The target is a sigma-70 family RNA polymerase sigma factor from Nocardia terpenica.

Target sequence: MTDDPGRARERDGSRERWHLVYAHRTRLVELARRRLPSAADAEDCVHEAFLRAVGHPRLDPDRAGGFLTVTVLRLCVDFHRRAQRTDRLLYRLRDPGYAPAPEQIVLAHSAALAMLEAVTRLPHRQRQVVCERLGGSSTAEAAGRLGVSVKSAESALTRARARLAREQAMAAL

Starting minibinder: DFEEDYERLLDRMEAELDRYEAFLDGGDGPDPEDLRDFERKMDRLFEEFDRLVERFFERFFRDR

Structure prediction before any mutation:
Amino acid sequence: MTDDPGRARERDGSRERWHLVYAHRTRLVELARRRLPSAADAEDCVHEAFLRAVGHPRLDPDRAGGFLTVTVLRLCVDFHRRAQRTDRLLYRLRDPGYAPAPEQIVLAHSAALAMLEAVTRLPHRQRQVVCERLGGSSTAEAAGRLGVSVKSAESALTRARARLAREQAMAAL
Amino acid sequence: DFEEDYERLLDRMEAELDRYEAFLDGGDGPDPEDLRDFERKMDRLFEEFDRLVERFFERFFRDR
């Protein structure tokens, strides 16, 4: 009784495709970690890129590097697009149901991402005032829109600046 | 405004991704120099994103 030659070739081909893509793993994970807020996000991104590449009908050694790179970077851009639309990090003016979850450690390679996330971690009033300023409001305009005194808004802004400055110093290291 | 600049950068990144992906699908495929050029362009776009955020916070910290 002989093995099916077509089946043996198919398994060898699949193993070769996984071997080909996995050779890029270290490079791609580092590429994604520079663009995503956590190592877990980067690992998920590279895994998804591998699945797409292994299933690609024209995968070969000459195309794999380019295909994997464009796929990883597109997944990173998609992540940023979703975060902009659903999370409202910098433009959230009001979140009546917001309750901070226990803080997960987010290790961002980008100082810019770290600062954007630091805004989301500000206490509610501070975050509201910062978001109004990001949208172009003066502190007095922000106070009016939030229904607080100008002195209250200025105090919140002073505290927010101190907190964000600490986060900026931490991100730069 | 920051939100508009951020969205424009994402649009530019998507355009470069689309261009290179079409290049990959066409003809004999890209040579190593085409991949390096693509990577340099994407690196510059992500650097622009970093600078956009840095300029916002620099301005924010100067205003009192």

All structures and outcomes here are computed, so every change in binding is a prediction rather than a measurement.

## Positions 13, 43 and 63

The binder edits are M to L at position 13, D to L at 43 and D to G at 63. Predicted binding is essentially unchanged, and the starting design remains the baseline. In helix 1, L13 keeps methionine's hydrophobic contact with target V77. In helix 2, L43 gives up a salt bridge to target R35, but binder D50 picks one up, which may compensate.

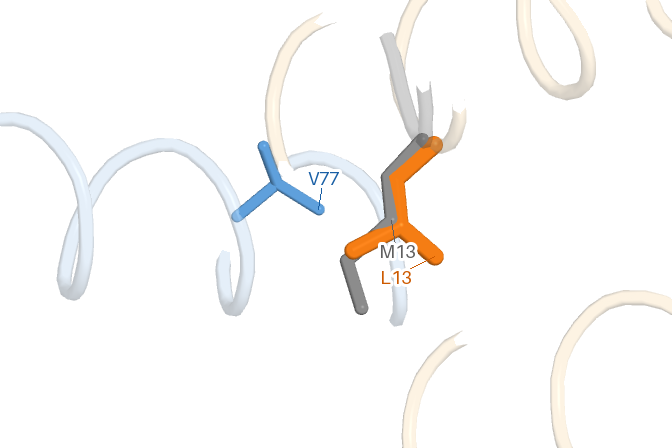
M to L at position 13 beside target V77, with the old side chain gray, the new one orange and target residues blue. In every panel, a dashed line is a polar contact in that particular model; the description keeps to bonds found in a majority of the models.

## Positions 25, 42 and 50

Changing D to W at position 25, M to Q at 42 and D to V at 50 gives a predicted gain, and this variant becomes the baseline. Where aspartate made a backbone hydrogen bond to target R58, the broad tryptophan ring lies against H56, R58, R63 and F67. Binder Q42 still meets target L73, while V50 loses the hydrogen bond to target S110. The added ring surface is a plausible cause, though it is not isolated.

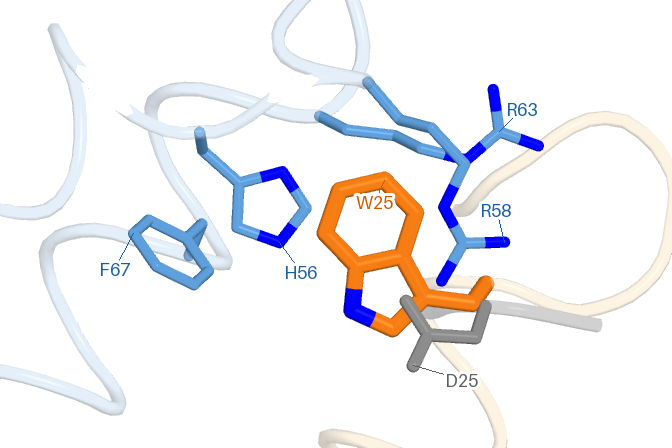
D to W at position 25, with target H56, R58, R63 and F67.

## Positions 21, 57 and 63

With E to D at position 21, F to A at 57 and D to G at 63, the prediction stays level and the baseline stands. Binder D21 loses the salt bridge to target R74, A57 gives up most of the contact with target M115, L116 and V119, and G63 drops a salt bridge to target R133. The contacts do not explain why this costs so little.

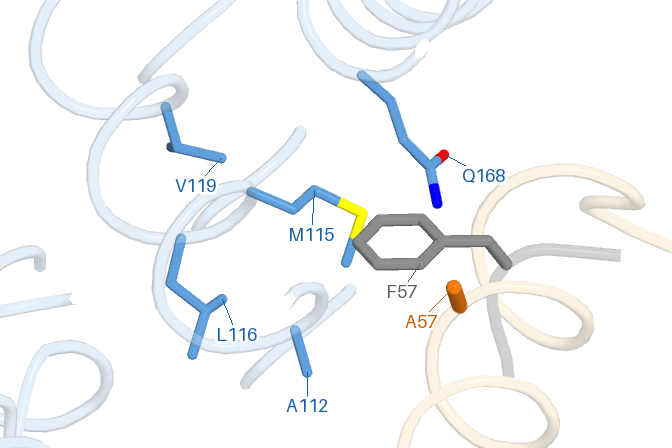
F to A at position 57, with target M115, L116 and V119.

## Positions 7, 24 and 54

This variant changes E to D at position 7, L to M at 24 and E to Q at 54. No shift in affinity is expected, so it is not carried forward. Flexible, nonpolar M24 preserves leucine's contacts with target G66 and F67 and the backbone hydrogen bond to R63. Binder D7 loses a salt bridge to target R81, and Q54 settles against target A112.

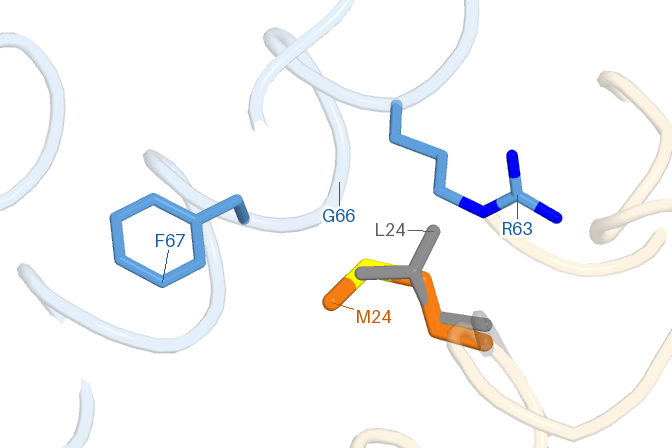
L to M at position 24, with target R63, G66 and F67.

## Positions 3, 24 and 53

E to L at position 3, L to K at 24 and V to A at 53 produce a large predicted loss and are discarded. Binder L3 gains contact with target L134 and G135, but K24 retains only target F67, and A53 hardly reaches target A112 and L116. Lysine may fit poorly because it brings positive charge to a partly nonpolar site beside target R63.

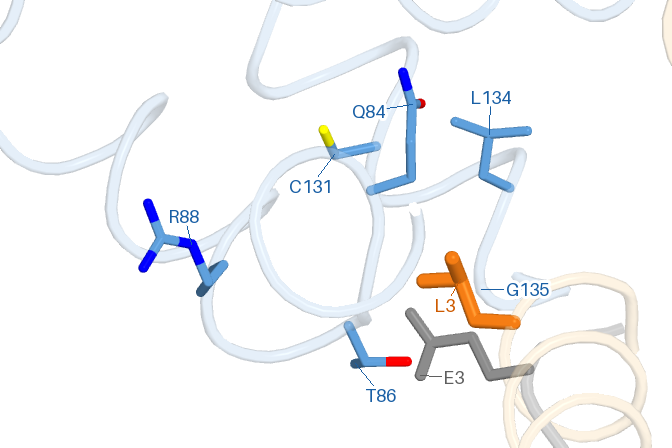
E to L at position 3, with target L134 and G135.

## Positions 25, 39 and 56

The edits W to F at position 25, E to L at 39 and F to N at 56 finish even with the baseline in silico and are not kept. Binder F25 reaches the same target residues as tryptophan, suggesting that a smaller ring can serve. L39 forfeits the salt bridge to target R27, and N56 trades nonpolar contact with target L134 for a hydrogen bond to its backbone.

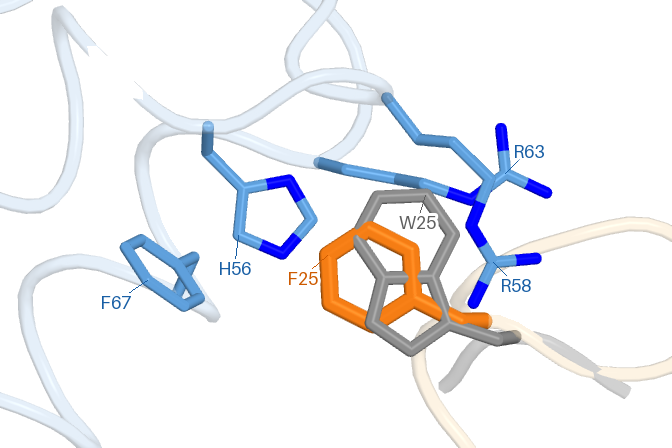
W to F at position 25, with target H56, R58, R63 and F67.

## Positions 2, 24 and 57

Changing F to S at position 2, L to E at 24 and F to L at 57 is expected to reduce affinity sharply, so the baseline stays. Binder S2 leaves target L134, L57 falls short of target V119, and E24 makes no stable contact. Since an earlier variant tolerates alanine at 57, suspicion falls more on the other edits. Either charge at 24 now accompanies a loss, hinting that the site needs nonpolar surface.

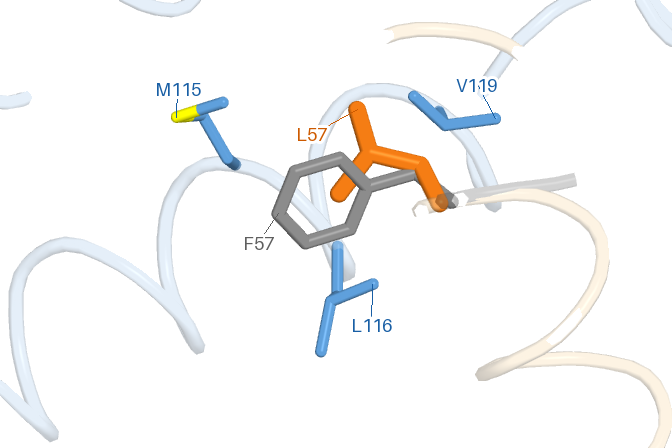
F to L at position 57 near target M115, L116 and V119, with the old binder overlaid on the new pose.

## Positions 6, 14 and 25

Y to D at position 6, E to G at 14 and W to F at 25 come out far behind in the prediction and are dropped. Binder D6 loses tyrosine's hydrogen bond to the target H80 backbone. G14 removes a salt bridge to target R81, and glycine tends to destabilize helices. F25 loses target R58 here, but its earlier tolerance points toward the edits at 6 and 14.

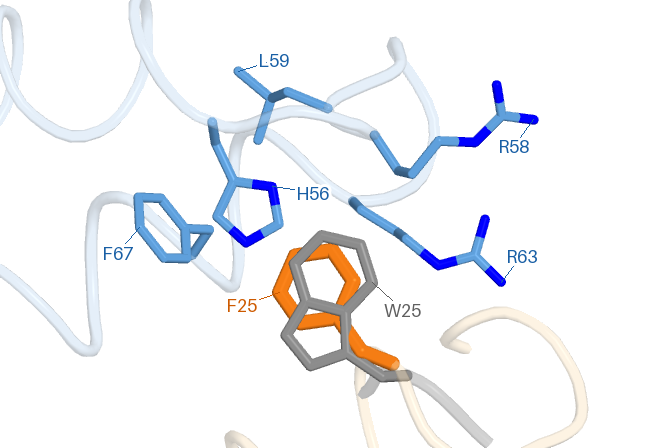
W to F at position 25 near target H56, R58, R63 and F67, with the old binder overlaid on the new pose.

## Positions 14, 20 and 56

A variant with E to I at position 14, Y to N at 20 and F to L at 56 underperforms badly in silico and is set aside. Binder I14 rests against target R74 and V77 but cannot pair with R81. N20 loses the ring's contact with target V70, and L56 only grazes target L134. Both the lost charge pair and the uncovered V70 could contribute.

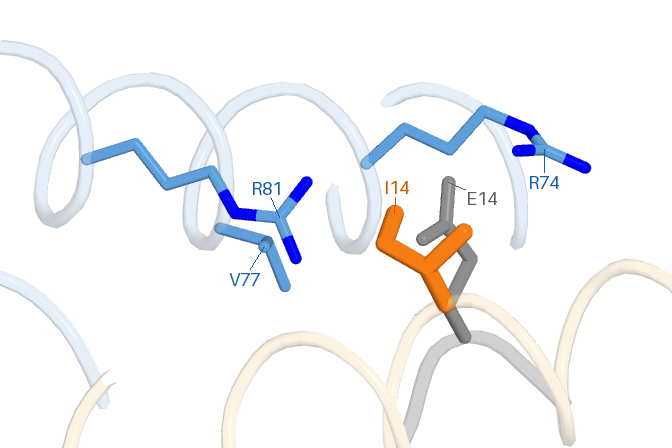
E to I at position 14, with target R74, V77 and R81.

## Positions 39, 53 and 63

E to L at position 39, V to Y at 53 and D to G at 63 bring neither a predicted gain nor a loss, and the baseline is retained. Binder Y53 meets target A112 and L116 just as valine does, so its bulk finds no new partner. L39 and G63 again give up salt bridges to target R27 and R133, which appear dispensable.

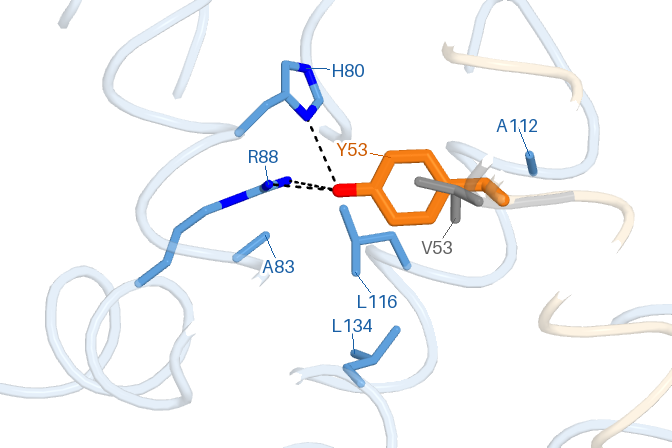
V to Y at position 53, with target A112 and L116.

## Positions 3, 10 and 43

Together, E to P at position 3, L to A at 10 and D to F at 43 are predicted to impair binding severely, and none is kept. Binder L10 spans target V77, H80 and R81, whereas alanine reaches only R81, probably leaving a gap. F43 exchanges the salt bridge to target R35 for contact with R34. P3 touches target L134 and G135 but may disturb the start of helix 1.

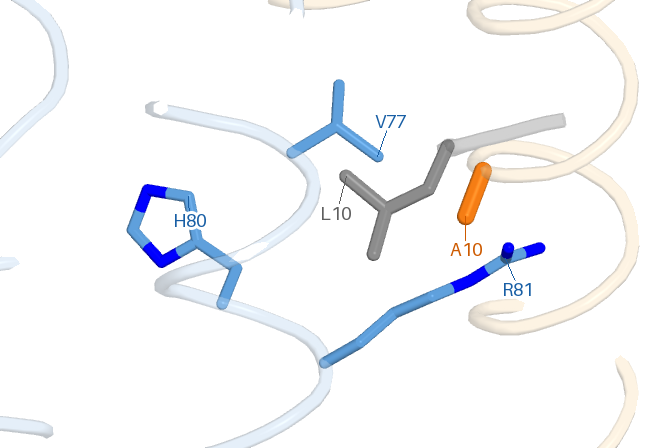
L to A at position 10, with target V77, H80 and R81.

## Positions 3, 50 and 61

After E to R at position 3, V to D at 50 and F to L at 61, modelled binding is about the same, so the baseline holds. Binder R3 touches target G135, and L61 loses target M115 but keeps L164 and A165. D50 restores the hydrogen bond to target S110. That this reversal is tolerated suggests valine was not the main source of the earlier gain.

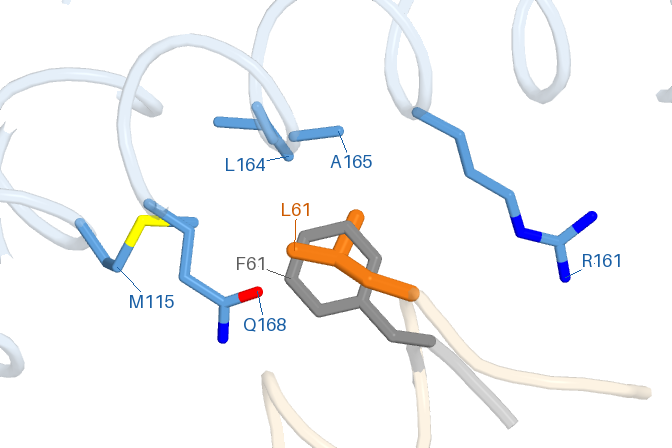
F to L at position 61, with target M115, R161, L164 and A165.

## Positions 17, 21 and 46

L to I at position 17, E to D at 21 and F to H at 46 are expected to enhance affinity, making this variant the baseline. Binder I17 keeps target V70, L73 and R74, and D21 this time holds the salt bridge to R74. H46 leaves target H109 and L113, stays against R35 and hydrogen-bonds to the R34 backbone. A polar ring may suit this arginine-rich edge, though the edits share the credit.

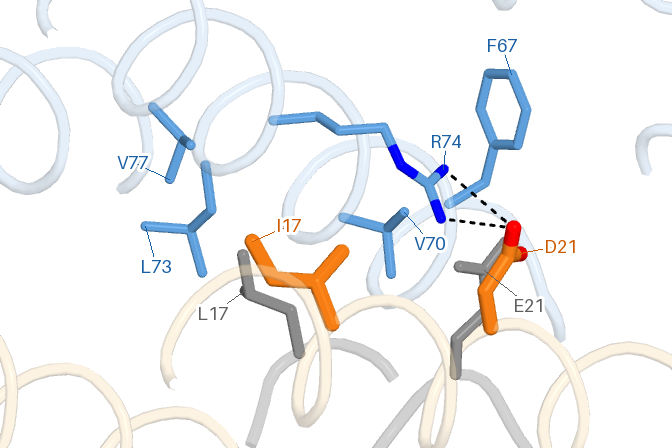
L to I at position 17 and E to D at position 21, with target V70, L73 and R74.

## Positions 24, 38 and 63

L to F at position 24, F to I at 38 and D to N at 63 lead to a large predicted loss and are not adopted. Binder F24 shifts toward target V70, losing R63 and F67, so shape may matter here as well as hydrophobicity. I38 keeps target L73 but loses T69 and V70. N63 disengages, a less likely cause given that glycine is tolerated there.

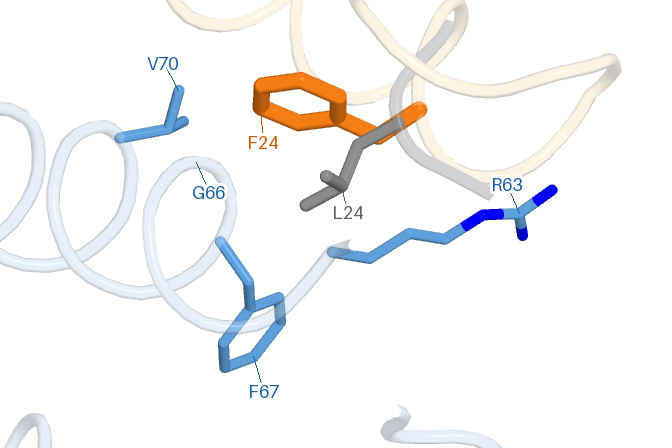
L to F at position 24, with target R63, G66, F67 and V70.

## Positions 7, 14 and 17

The variant with E to D at position 7, E to M at 14 and I to D at 17 falls far behind in the prediction, leaving the baseline in place. Binder D17 hydrogen-bonds to the target R74 backbone but abandons V70 and L73, a nonpolar patch ill suited to a carboxylate. M14 loses the salt bridge to target R81. A new one between binder D7 and target R85 evidently does not compensate.

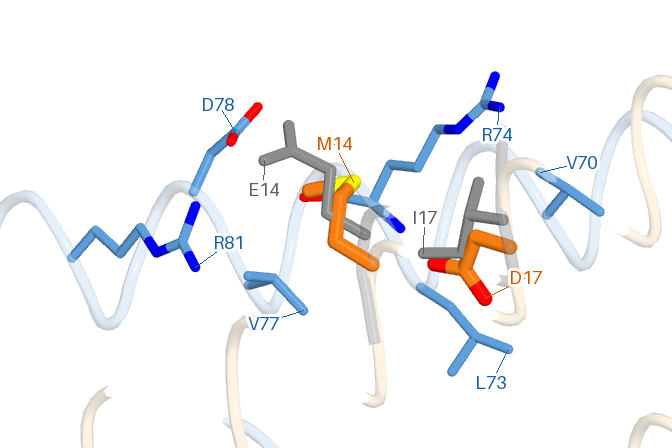
I to D at position 17 and E to M at position 14, with target V70, L73, R74, V77 and R81.

## Positions 35, 43 and 56

Changing L to M at position 35, D to F at 43 and F to M at 56 is predicted to impair binding greatly, and the variant is dropped. Binder M35 withdraws from target G65 and T69, and F43 loses salt bridges to target R34 and R35. M56 still meets target L134. With binder F38 and E39 also shedding contacts, the first half of helix 2 seems to loosen.

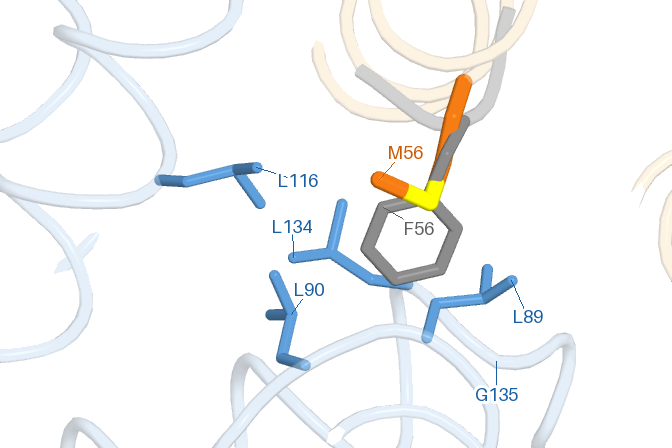
F to M at position 56, with target L134 and G135.

## Positions 3, 11 and 53

E to N at position 3, D to N at 11 and V to D at 53 leave expected affinity about where it is, and are not carried forward. Binder N3 touches target D87, and N11 holds target R81 through a hydrogen bond in place of a salt bridge. D53 moves from target A112 and L116 to H109, suggesting that this nonpolar contact is optional.

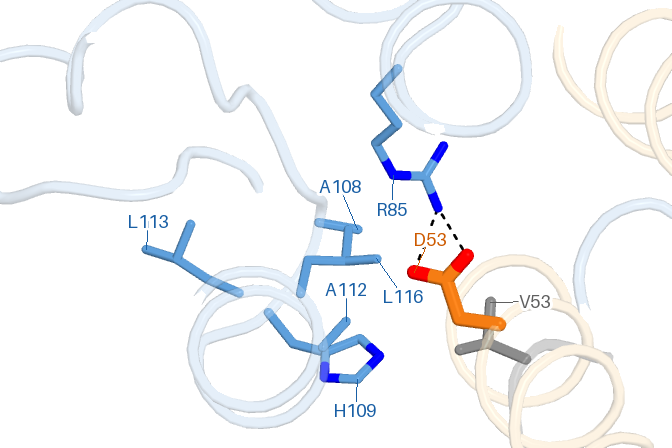
V to D at position 53, with target H109, A112 and L116.

## Positions 7, 17 and 46

With E to D at position 7, I to L at 17 and H to F at 46, the variant underperforms in silico and the baseline stays. Binder L17 touches the same target residues as isoleucine, while F46 regains target L113 but loses the hydrogen bond to the R34 backbone. D7 only brushes target R81 and Q84. Since D7 is tolerated earlier, the result supports I17, H46 or both, without separating them.

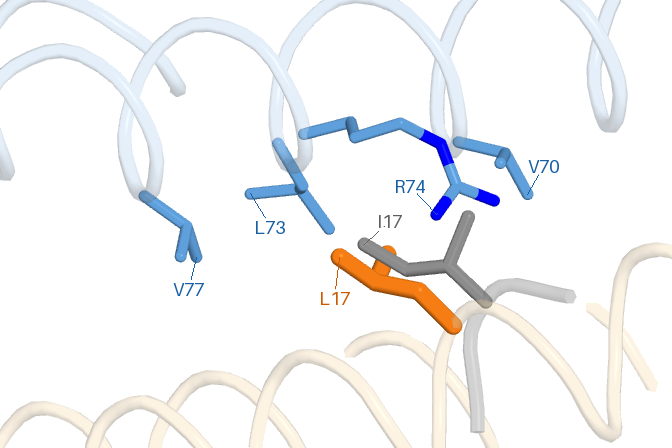
I to L at position 17, with target V70, L73, R74 and V77.

## What the predictions favor

The best design carries I17, D21, W25, Q42, H46 and V50. It outperforms the starting binder in silico, with a confidently predicted interface.

Final sequence: DFEEDYERLLDRMEAEIDRYDAFLWGGDGPDPEDLRDFERKQDRLHEEFVRLVERFFERFFRDR

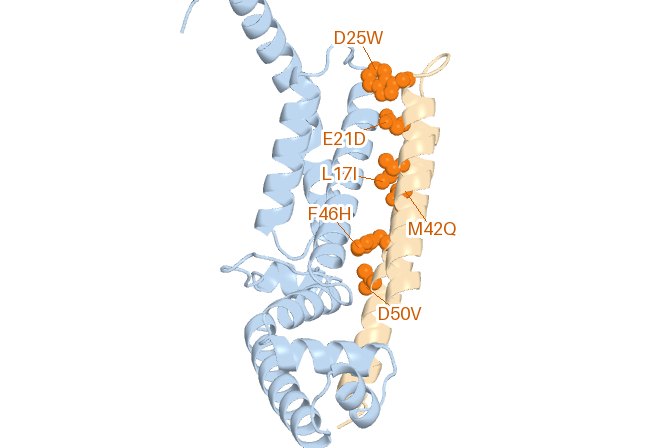
The final complex, with the target pale blue, the binder pale orange and side chains that differ from the start as orange spheres.

Because the edits come in groups, these preferences are inferences. The predictions favor nonpolar cover along target G66, F67, T69, V70, L73 and V77, supplied by binder L10, I17, Y20, L24, L35 and F38, with Y6 against target H80. Binder position 24 suits leucine or methionine, and position 25 an aromatic ring against target H56, R58 and R63.

Around that core, the target's arginines favor acidic or hydrogen-bonding partners: binder E14 for R81, D18 and D21 for R74, and D43 and H46 for R34 and R35. Every replacement of E14 accompanies a large predicted loss, despite its closeness to target D78.

Binder F57, F60 and F61 cover a second nonpolar patch around target M115 and L164. Position 60 is untested, but 53, 56, 57, 61 and 63 each tolerate substitution in some variant. The edits to avoid are those that shrink the core side chains, put charge at 17 or 24, place phenylalanine at 24 or 43, or remove the acid at 14.